User: The target is the ribosome assembly RNA-binding protein YhbY from a Gammaproteobacteria bacterium: MTLNNPQKKFLRARGHKLNPVVWIGQQGLTDNVLAEIEQALSHHELVKVKIRVGDRELRDQIVAQVAERLAAETVQQTGNMAIYWRRNPEQPKITLP

The starting design is an antibody Fv: VH: DVQLKQSGPGLVQPSQSLSITCTVSGFSLSKNSIHWVRQSPGKGLEWLGVIYSNRSTDYNAAFISRLTISKDNSKSQVFFKMNSLQANDTGIYYCGRLGNPYGIGYWGQGTSVTVSS VL: DIQMTQTTSSLSASLGDRVTISCRASQDTIKRSNWYQQKPDGTVKLLIYYANRLQSGVPSRFSGSGSGTDYSLTISNLEQEDIATYFCQQSLLLPYTFGGGTKLEIK

Backbone model:
């Protein structure tokens, strides 16, 4: 299910206030980092991740890989931050407009 | 209709290369990843690798030295190449697309590969 | 790598039976586990994803359960068409890994 424009705007506004749940550093997208993001998405539905890898192309690749591997939508990418959304259909947390 | 159609050789000599083309229809390779899985007679199913929508790849470490996955989005084709085949590489090789974001829901028909001595 | 273990390699049951196939992961997969059916002709079909979610088009007599390291597939009211080999798979960490399979036969 694709988010509509009001829903994206709502999630971006909410996501700006979030602290990153995890940092992806020079070692890249490790197994532990991926598992932490998966757990955070299942619990919170909307999560922020910090990506500090020193190379813009690698950062963009990592941002995309997280979305594809975890079945999440990238709501926003700004600088070293990415905000992901994924509905938990069994225990919804966030009511969308 | 989502379909994945595979081509490639059925009989391969030891030390030769295996090439399989997975031709897709009903969806775009620019928006979907393609996974590769094989089944050997004694081992069941083994995940081999994935090519993501943006062309980046991940490979099973056991195969990374001899496996290359690539694609041509405009032709709706994904290319699987594995070098240096040995007898224990005999099996059925599948390409697949996720049917939901977690599991492979659409499978190609499989390519039966026999590595004869 | 996460190892997926199906200790039962084959299983024999009667039509109408309820069968349960177990799978254990070597570490917590956070419900990112799937179940596949492979028919004798080699056709592979996804049945269950994310531990307990039914794939579209799959009969409701199939169900999945589990969390952490222990997962199971249940087939209620067994039918002739259910003769197949069943594989669990984790899809959390690369390489994704499959269990060894459980071959189901009808008596």
């Amino acid at each position: 299910m694709t988010l509509n424009n009001p829903q994206k705007k709502f999630l971006r506004a909410r996501g700006h206030k979030l602290n990153p749940v995890v940092w992806i550093g020079q070692q890249g997208l490790t197994d532990n980092v991926l598992a932490e993001i998966e757990q955070a998405l299942s619990h919170h539905e909307l999560v922020k991740v910090k990506i500090r890898v020193g190379d813009r192309e690698l950062r963009d690749q990592i941002v995309a890989q997280v979305a594809e591997r975890l079945a999440a939508e990238t709501v926003q990418q700004t600088g070293n931050m990415a905000i992901y959304w994924r509905r938990n259909p069994e225990q919804p947390k966030i009511t969308l407009p | 209709d989502v379909q994945l159609k595979q081509s490639g050789p059925g009989l391969v000599q030891p030390s030769q290369s295996l090439s399989i083309t997975c031709t897709v229809s009903g969806f775009s390779l620019s928006k979907n990843s393609i996974h590769w899985v094989r089944q050997s007679p004694g081992k069941g199913l083994e995940w081999l690798g994935v090519i993501y929508s943006n062309r980046s790849t991940d490979y099973n470490a056991a195969f990374i030295s001899r496996l290359t996955i690539s694609k041509d989005n405009s032709k709706s084709q994904v290319f699987f190449k594995m070098n240096s085949l040995q007898a224990n590489d005999t099996g059925i090789y599948y390409c697949g697309r996720l049917g939901n974001p977690y599991g492979i829901g659409y499978w190609g028909q499989g390519t039966s590969v026999t590595v004869s001595s | 790598d996460i190892q997926m273990t199906q200790t039962t390699s084959s299983l024999s049951a009667s039509l109408g039976d309820r069968v349960t196939i177990s799978c254990r992961a070597s570490q917590d997969t956070i419900k990112r586990s799937n179940w596949y059916q492979q028919k004798p002709d080699g056709t592979v079909k996804l049945l269950i994803y994310y531990a307990n979610r039914l794939q579209s088009g799959v009969p409701s007599r199939f169900s999945g359960s589990g969390s952490g390291t222990d997962y199971s597939l249940t087939i209620s009211n067994l039918e002739q068409e259910d003769i197949a080999t069943y594989f669990c798979q984790q899809s959390l960490l690369l390489p994704y890994t499959f269990g060894g399979g459980t071959k189901l036969e009808i008596k």

How does it sit?

Model: It lies across a mostly helical face. Heavy Y52 and S53 meet target Q65, E68 and R69, while heavy P101 and Y102 cover target A71. The light chain reaches the helix carrying target D31, A35 and E38, along with R69, L70 and P89. Numbering is sequential along each chain. All structures and binding outcomes here are computational predictions, not measurements.

User: With that as the reference, what does heavy Y52→W do?

Model: This candidate is expected to be a stronger binder and becomes the reference. Both rings at this CDR-H2 position lie against target Q65, E68 and R69, and the larger tryptophan probably covers more of those long side chains.

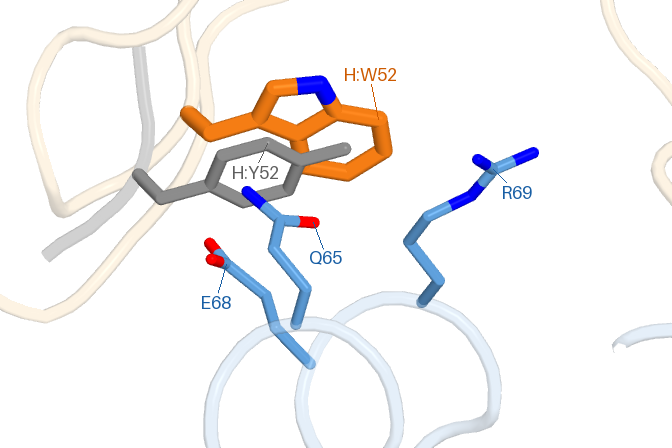
Heavy Y52→W beside target Q65, E68 and R69, with the old side chain gray, the new one orange and the target blue. Here and below, any dashes link polar atoms that lie close in one sampled model; only those that persist from model to model count as bonds in the text.

User: And heavy W52→D?

Model: It is computed to be strongly unfavorable. No reliable binding arrangement emerges. Aspartate presumably gives up the ring's broad contact while bringing negative charge near target E68.

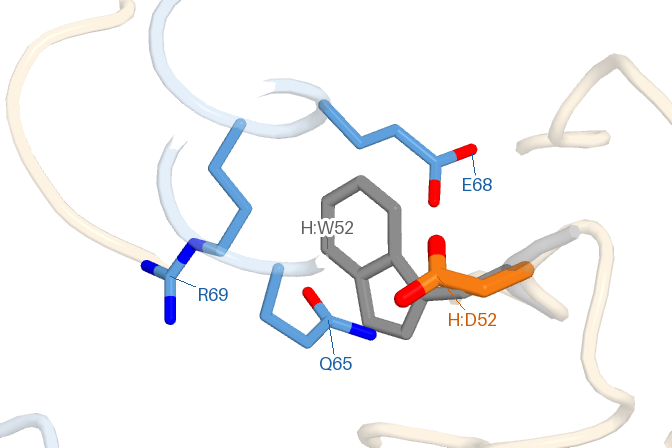
Heavy W52→D, overlaid on the earlier pose, with target Q65, E68 and R69.

User: What about heavy N32→H in CDR-H1?

Model: Predicted binding is essentially unchanged, so the reference stays. Either residue only grazes target E68.

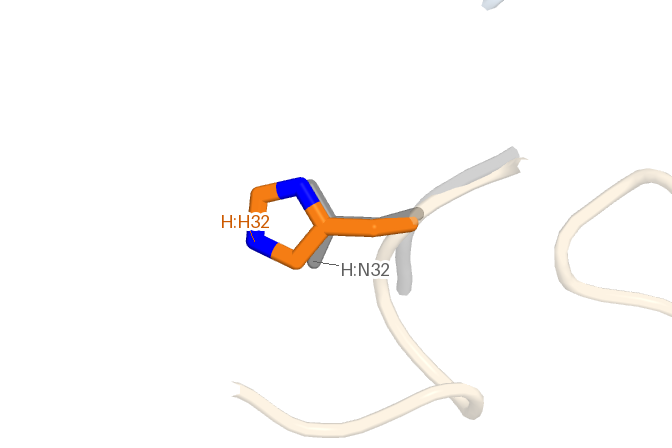
Heavy N32→H, with no target residue close enough to draw.

User: How do heavy P101→M and Y102→G fare together in CDR-H3?

Model: The candidate is expected to be a weaker binder. Methionine rests on target R86 instead of A71, while glycine hardly reaches A71 and loses tyrosine's packing and hydrogen bond with R86. Light K31 and N52 pick up target E90 as light R53 loses its salt bridge there. The missing ring may matter, but the two edits cannot be separated.

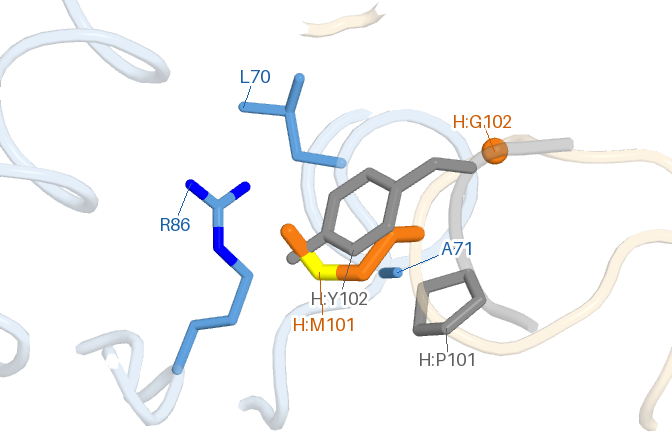
Heavy P101→M and Y102→G with target L70, A71 and R86.

User: What happens with heavy S53→K?

Model: A much weaker binder is expected. This CDR-H2 serine hydrogen-bonds to target E68 through both backbone and side chain. Lysine merely leans on E68, and heavy Y102 stops packing against target R86. An opposite charge apparently cannot replace those precisely placed bonds.

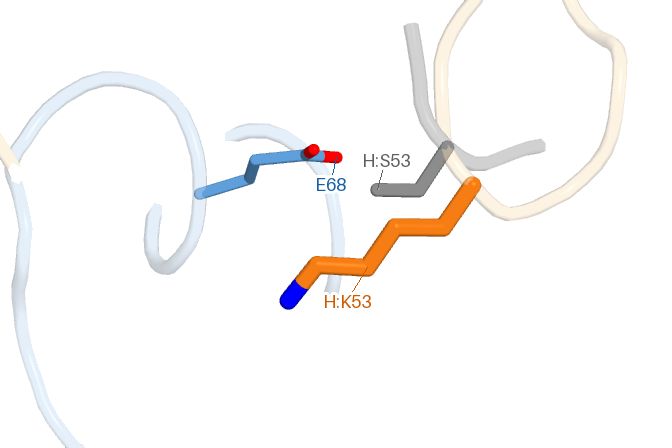
Heavy S53→K with target E68.

User: And heavy Y102→F?

Model: The edit is computed to be about neutral and is not kept. Phenylalanine still covers target A71 and R86, so the lost hydrogen bond to R86 seems dispensable.

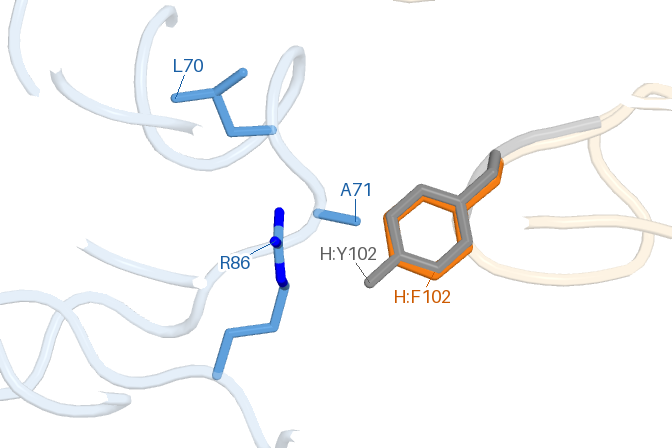
Heavy Y102→F with target L70, A71 and R86.

User: What about heavy W52→R with light R53→Y?

Model: The pair is computed to be highly unfavorable, and its placement on the target is uncertain. It removes both the tryptophan over target Q65, E68 and R69 and the CDR-L2 arginine that touches target P89 and salt-bridges E90. Either loss could be responsible.

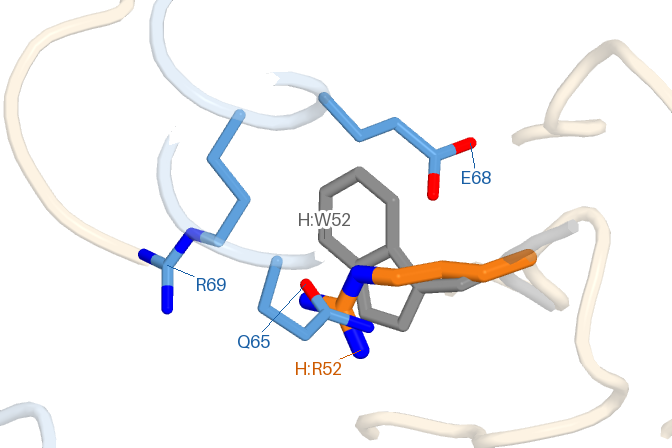
Heavy W52→R, overlaid on the earlier pose, with target Q65, E68 and R69.

User: And heavy Y102→D with light R53→K?

Model: This candidate is expected to be a far weaker binder, with no dependable pose. Lysine keeps the positive charge that suits target E90, whereas aspartate removes the ring from A71 and R86. That makes the heavy edit the likelier cause, though neither appears alone.

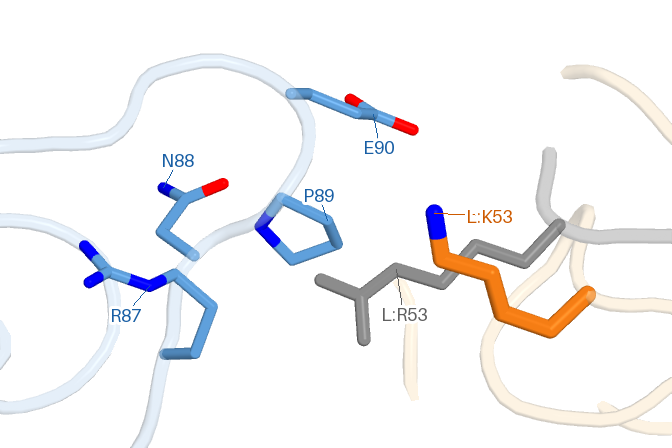
Light R53→K with target R87, N88, P89 and E90.

User: How does light L93→Y fare in CDR-L3?

Model: It is computed to be very unfavorable. Leucine rests against target D31, but the tyrosine candidate has no trustworthy pose. Its longer, hydroxyl-tipped side chain may fit poorly in these surroundings.

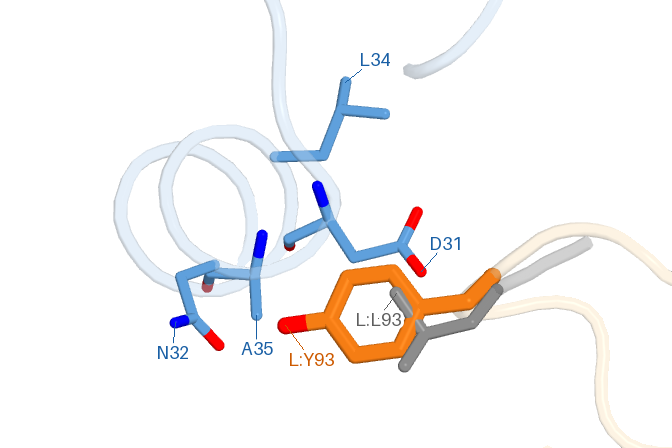
Light L93→Y, overlaid on the earlier pose, with target D31, N32, L34 and A35.

User: What about its neighbor, light L94→S?

Model: Little change in binding is expected, and the reference keeps leucine. Serine gives up the contact with target R69 and just brushes D31, while heavy Y102 loses its packing on target R86. A new hydrogen bond from heavy N54 to target Q65 and a salt bridge from heavy D58 to target R69 may compensate.

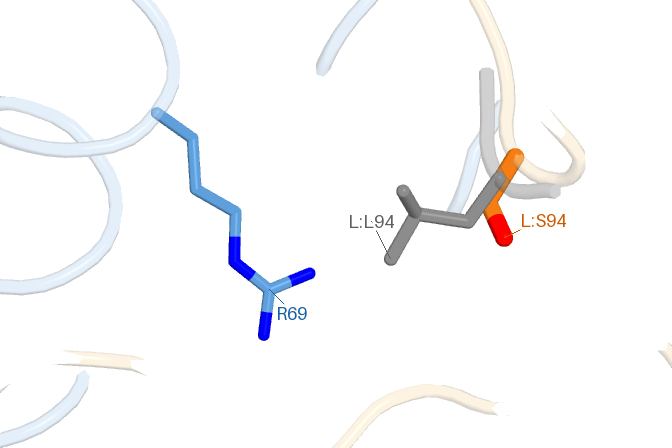
Light L94→S with target R69.

User: And light I30→L in CDR-L1?

Model: The edit is computed to be favorable, and this candidate becomes the reference. Both isomers sit against target A35, E38 and Q39, so the contacts do not explain the gain. Leucine's branching may simply suit the helix surface better.

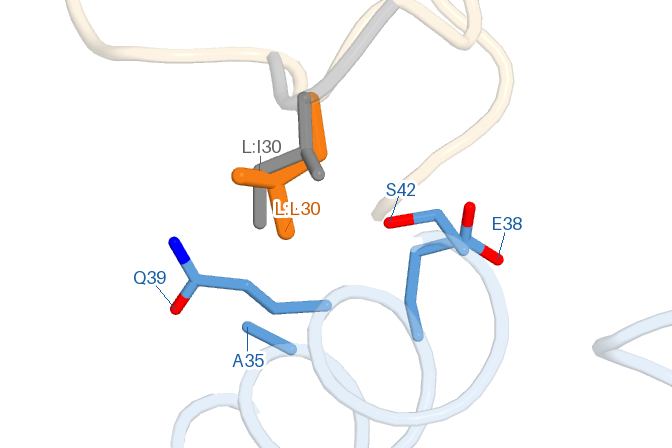
Light I30→L with target A35, E38, Q39 and S42.

User: What does light Y50→K do?

Model: It is expected to make a much weaker binder, and no convincing complex forms in the model. This CDR-L2 tyrosine hydrogen-bonds to target E38. Lysine could in principle pair with that glutamate, but it may lack the ring's reach and rigidity or be repelled by nearby target R86.

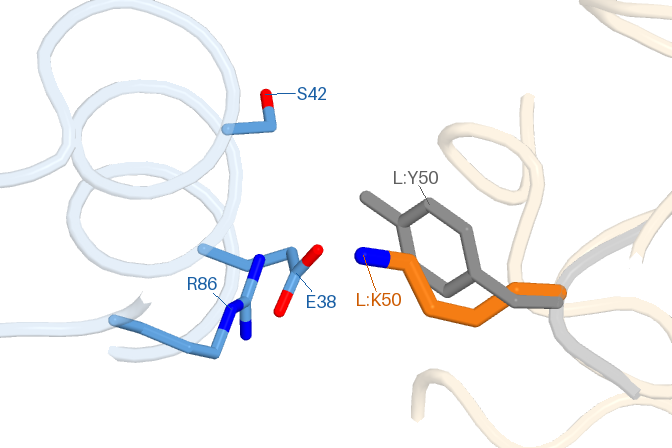
Light Y50→K, overlaid on the earlier pose, with target E38, S42 and R86.

User: And heavy S53→G?

Model: The computed effect is strongly unfavorable, leaving the pose in doubt. Glycine removes the hydroxyl that bonds to target E68 and may loosen the loop. Taken with the lysine result, this points to a specific need for serine's small polar side chain.

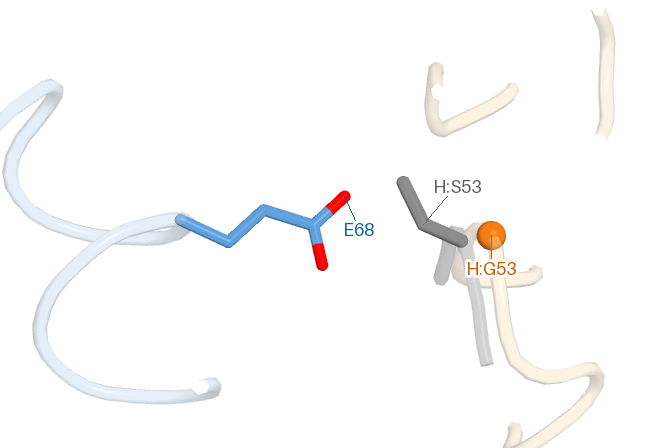
Heavy S53→G, overlaid on the earlier pose, with target E68.

User: How about light L92→E?

Model: A far weaker binder is expected, without a reliable placement. This CDR-L3 leucine lies against target E38, so glutamate probably trades nonpolar packing for repulsion between like charges.

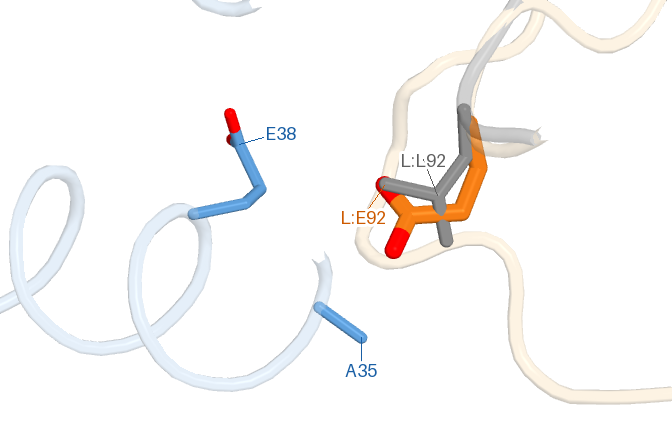
Light L92→E, overlaid on the earlier pose, with target A35 and E38.

User: What about heavy P101→L?

Model: It is computed to be highly unfavorable. Proline sits on target A71, while the leucine candidate finds no clear binding mode. Proline may hold CDR-H3 in shape, which would also fit the decline in the candidate containing methionine here.

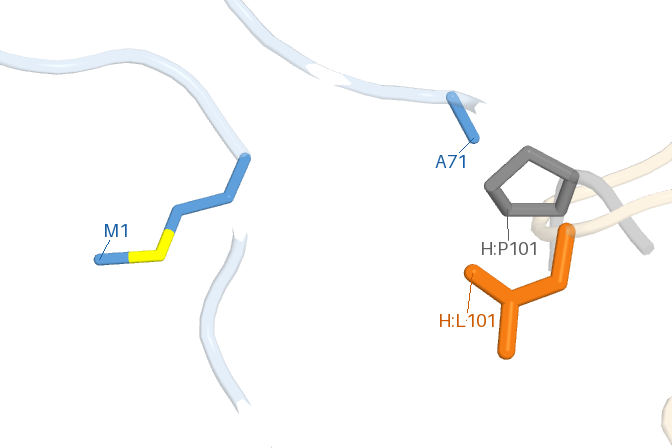
Heavy P101→L with target M1 and A71.

User: And light R32→H with light L93→F?

Model: This candidate is expected to be a stronger binder and becomes the reference. In CDR-L1, arginine salt-bridges target E38, touches L70 and bonds to the R69 backbone, but it also sits near the like-charged R86. Histidine packs against and hydrogen-bonds to E38, probably easing that repulsion. Phenylalanine extends leucine's contact with target D31 to A35. Heavy Y102 gains a hydrogen bond to the target L70 backbone, and light L92 touches target L34 and bonds through its backbone to R69.

Neither edit can take the credit alone. The contrast with light L93→Y could reflect tyrosine's hydroxyl or the different residues at light 30 and 32.

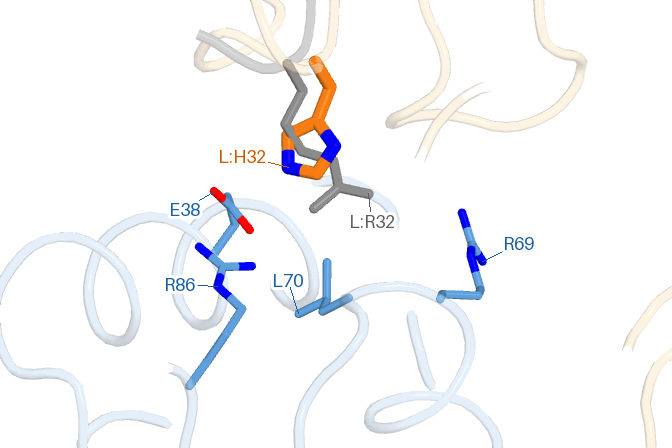
Light R32→H with target E38, R69, L70 and R86.

User: Which design is best overall?

Model: The one carrying heavy Y52→W and light I30→L, R32→H and L93→F. It is expected to be a much stronger binder than the start, and its interface is predicted with confidence.

Its sequence is: VH: DVQLKQSGPGLVQPSQSLSITCTVSGFSLSKNSIHWVRQSPGKGLEWLGVIWSNRSTDYNAAFISRLTISKDNSKSQVFFKMNSLQANDTGIYYCGRLGNPYGIGYWGQGTSVTVSS VL: DIQMTQTTSSLSASLGDRVTISCRASQDTLKHSNWYQQKPDGTVKLLIYYANRLQSGVPSRFSGSGSGTDYSLTISNLEQEDIATYFCQQSLFLPYTFGGGTKLEIK

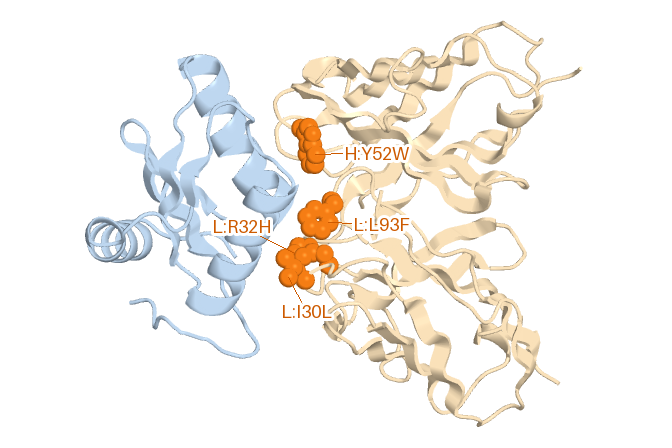
The final complex, with the target pale blue, the binder pale orange and side chains that differ from the start as orange spheres.

User: What does this target want from a binder?

Model: On the heavy chain, the predictions favor a large aromatic at 52 over target Q65, E68 and R69, and serine at 53 bonding to E68. They also favor proline at 101 against target A71, and a ring at 102 over A71 and R86, with the hydroxyl optional.

On the light chain, they favor leucines at 30 and 92 along the target helix around A35, and tyrosine at 50 bonding to E38. Histidine at 32 and phenylalanine at 93 are supported as a pair. Heavy 32 and light 94 each tolerate the one substitution tried.

The predictions disfavor acidic residues at heavy 52 and light 92, beside the target's glutamates, as well as replacing heavy S53 or light Y50 with lysine merely to match charge. Glycine at heavy 53, leucine at heavy 101 and tyrosine at light 93 are also best avoided. Close packing and well-placed hydrogen bonds appear to suit this surface better than added charge.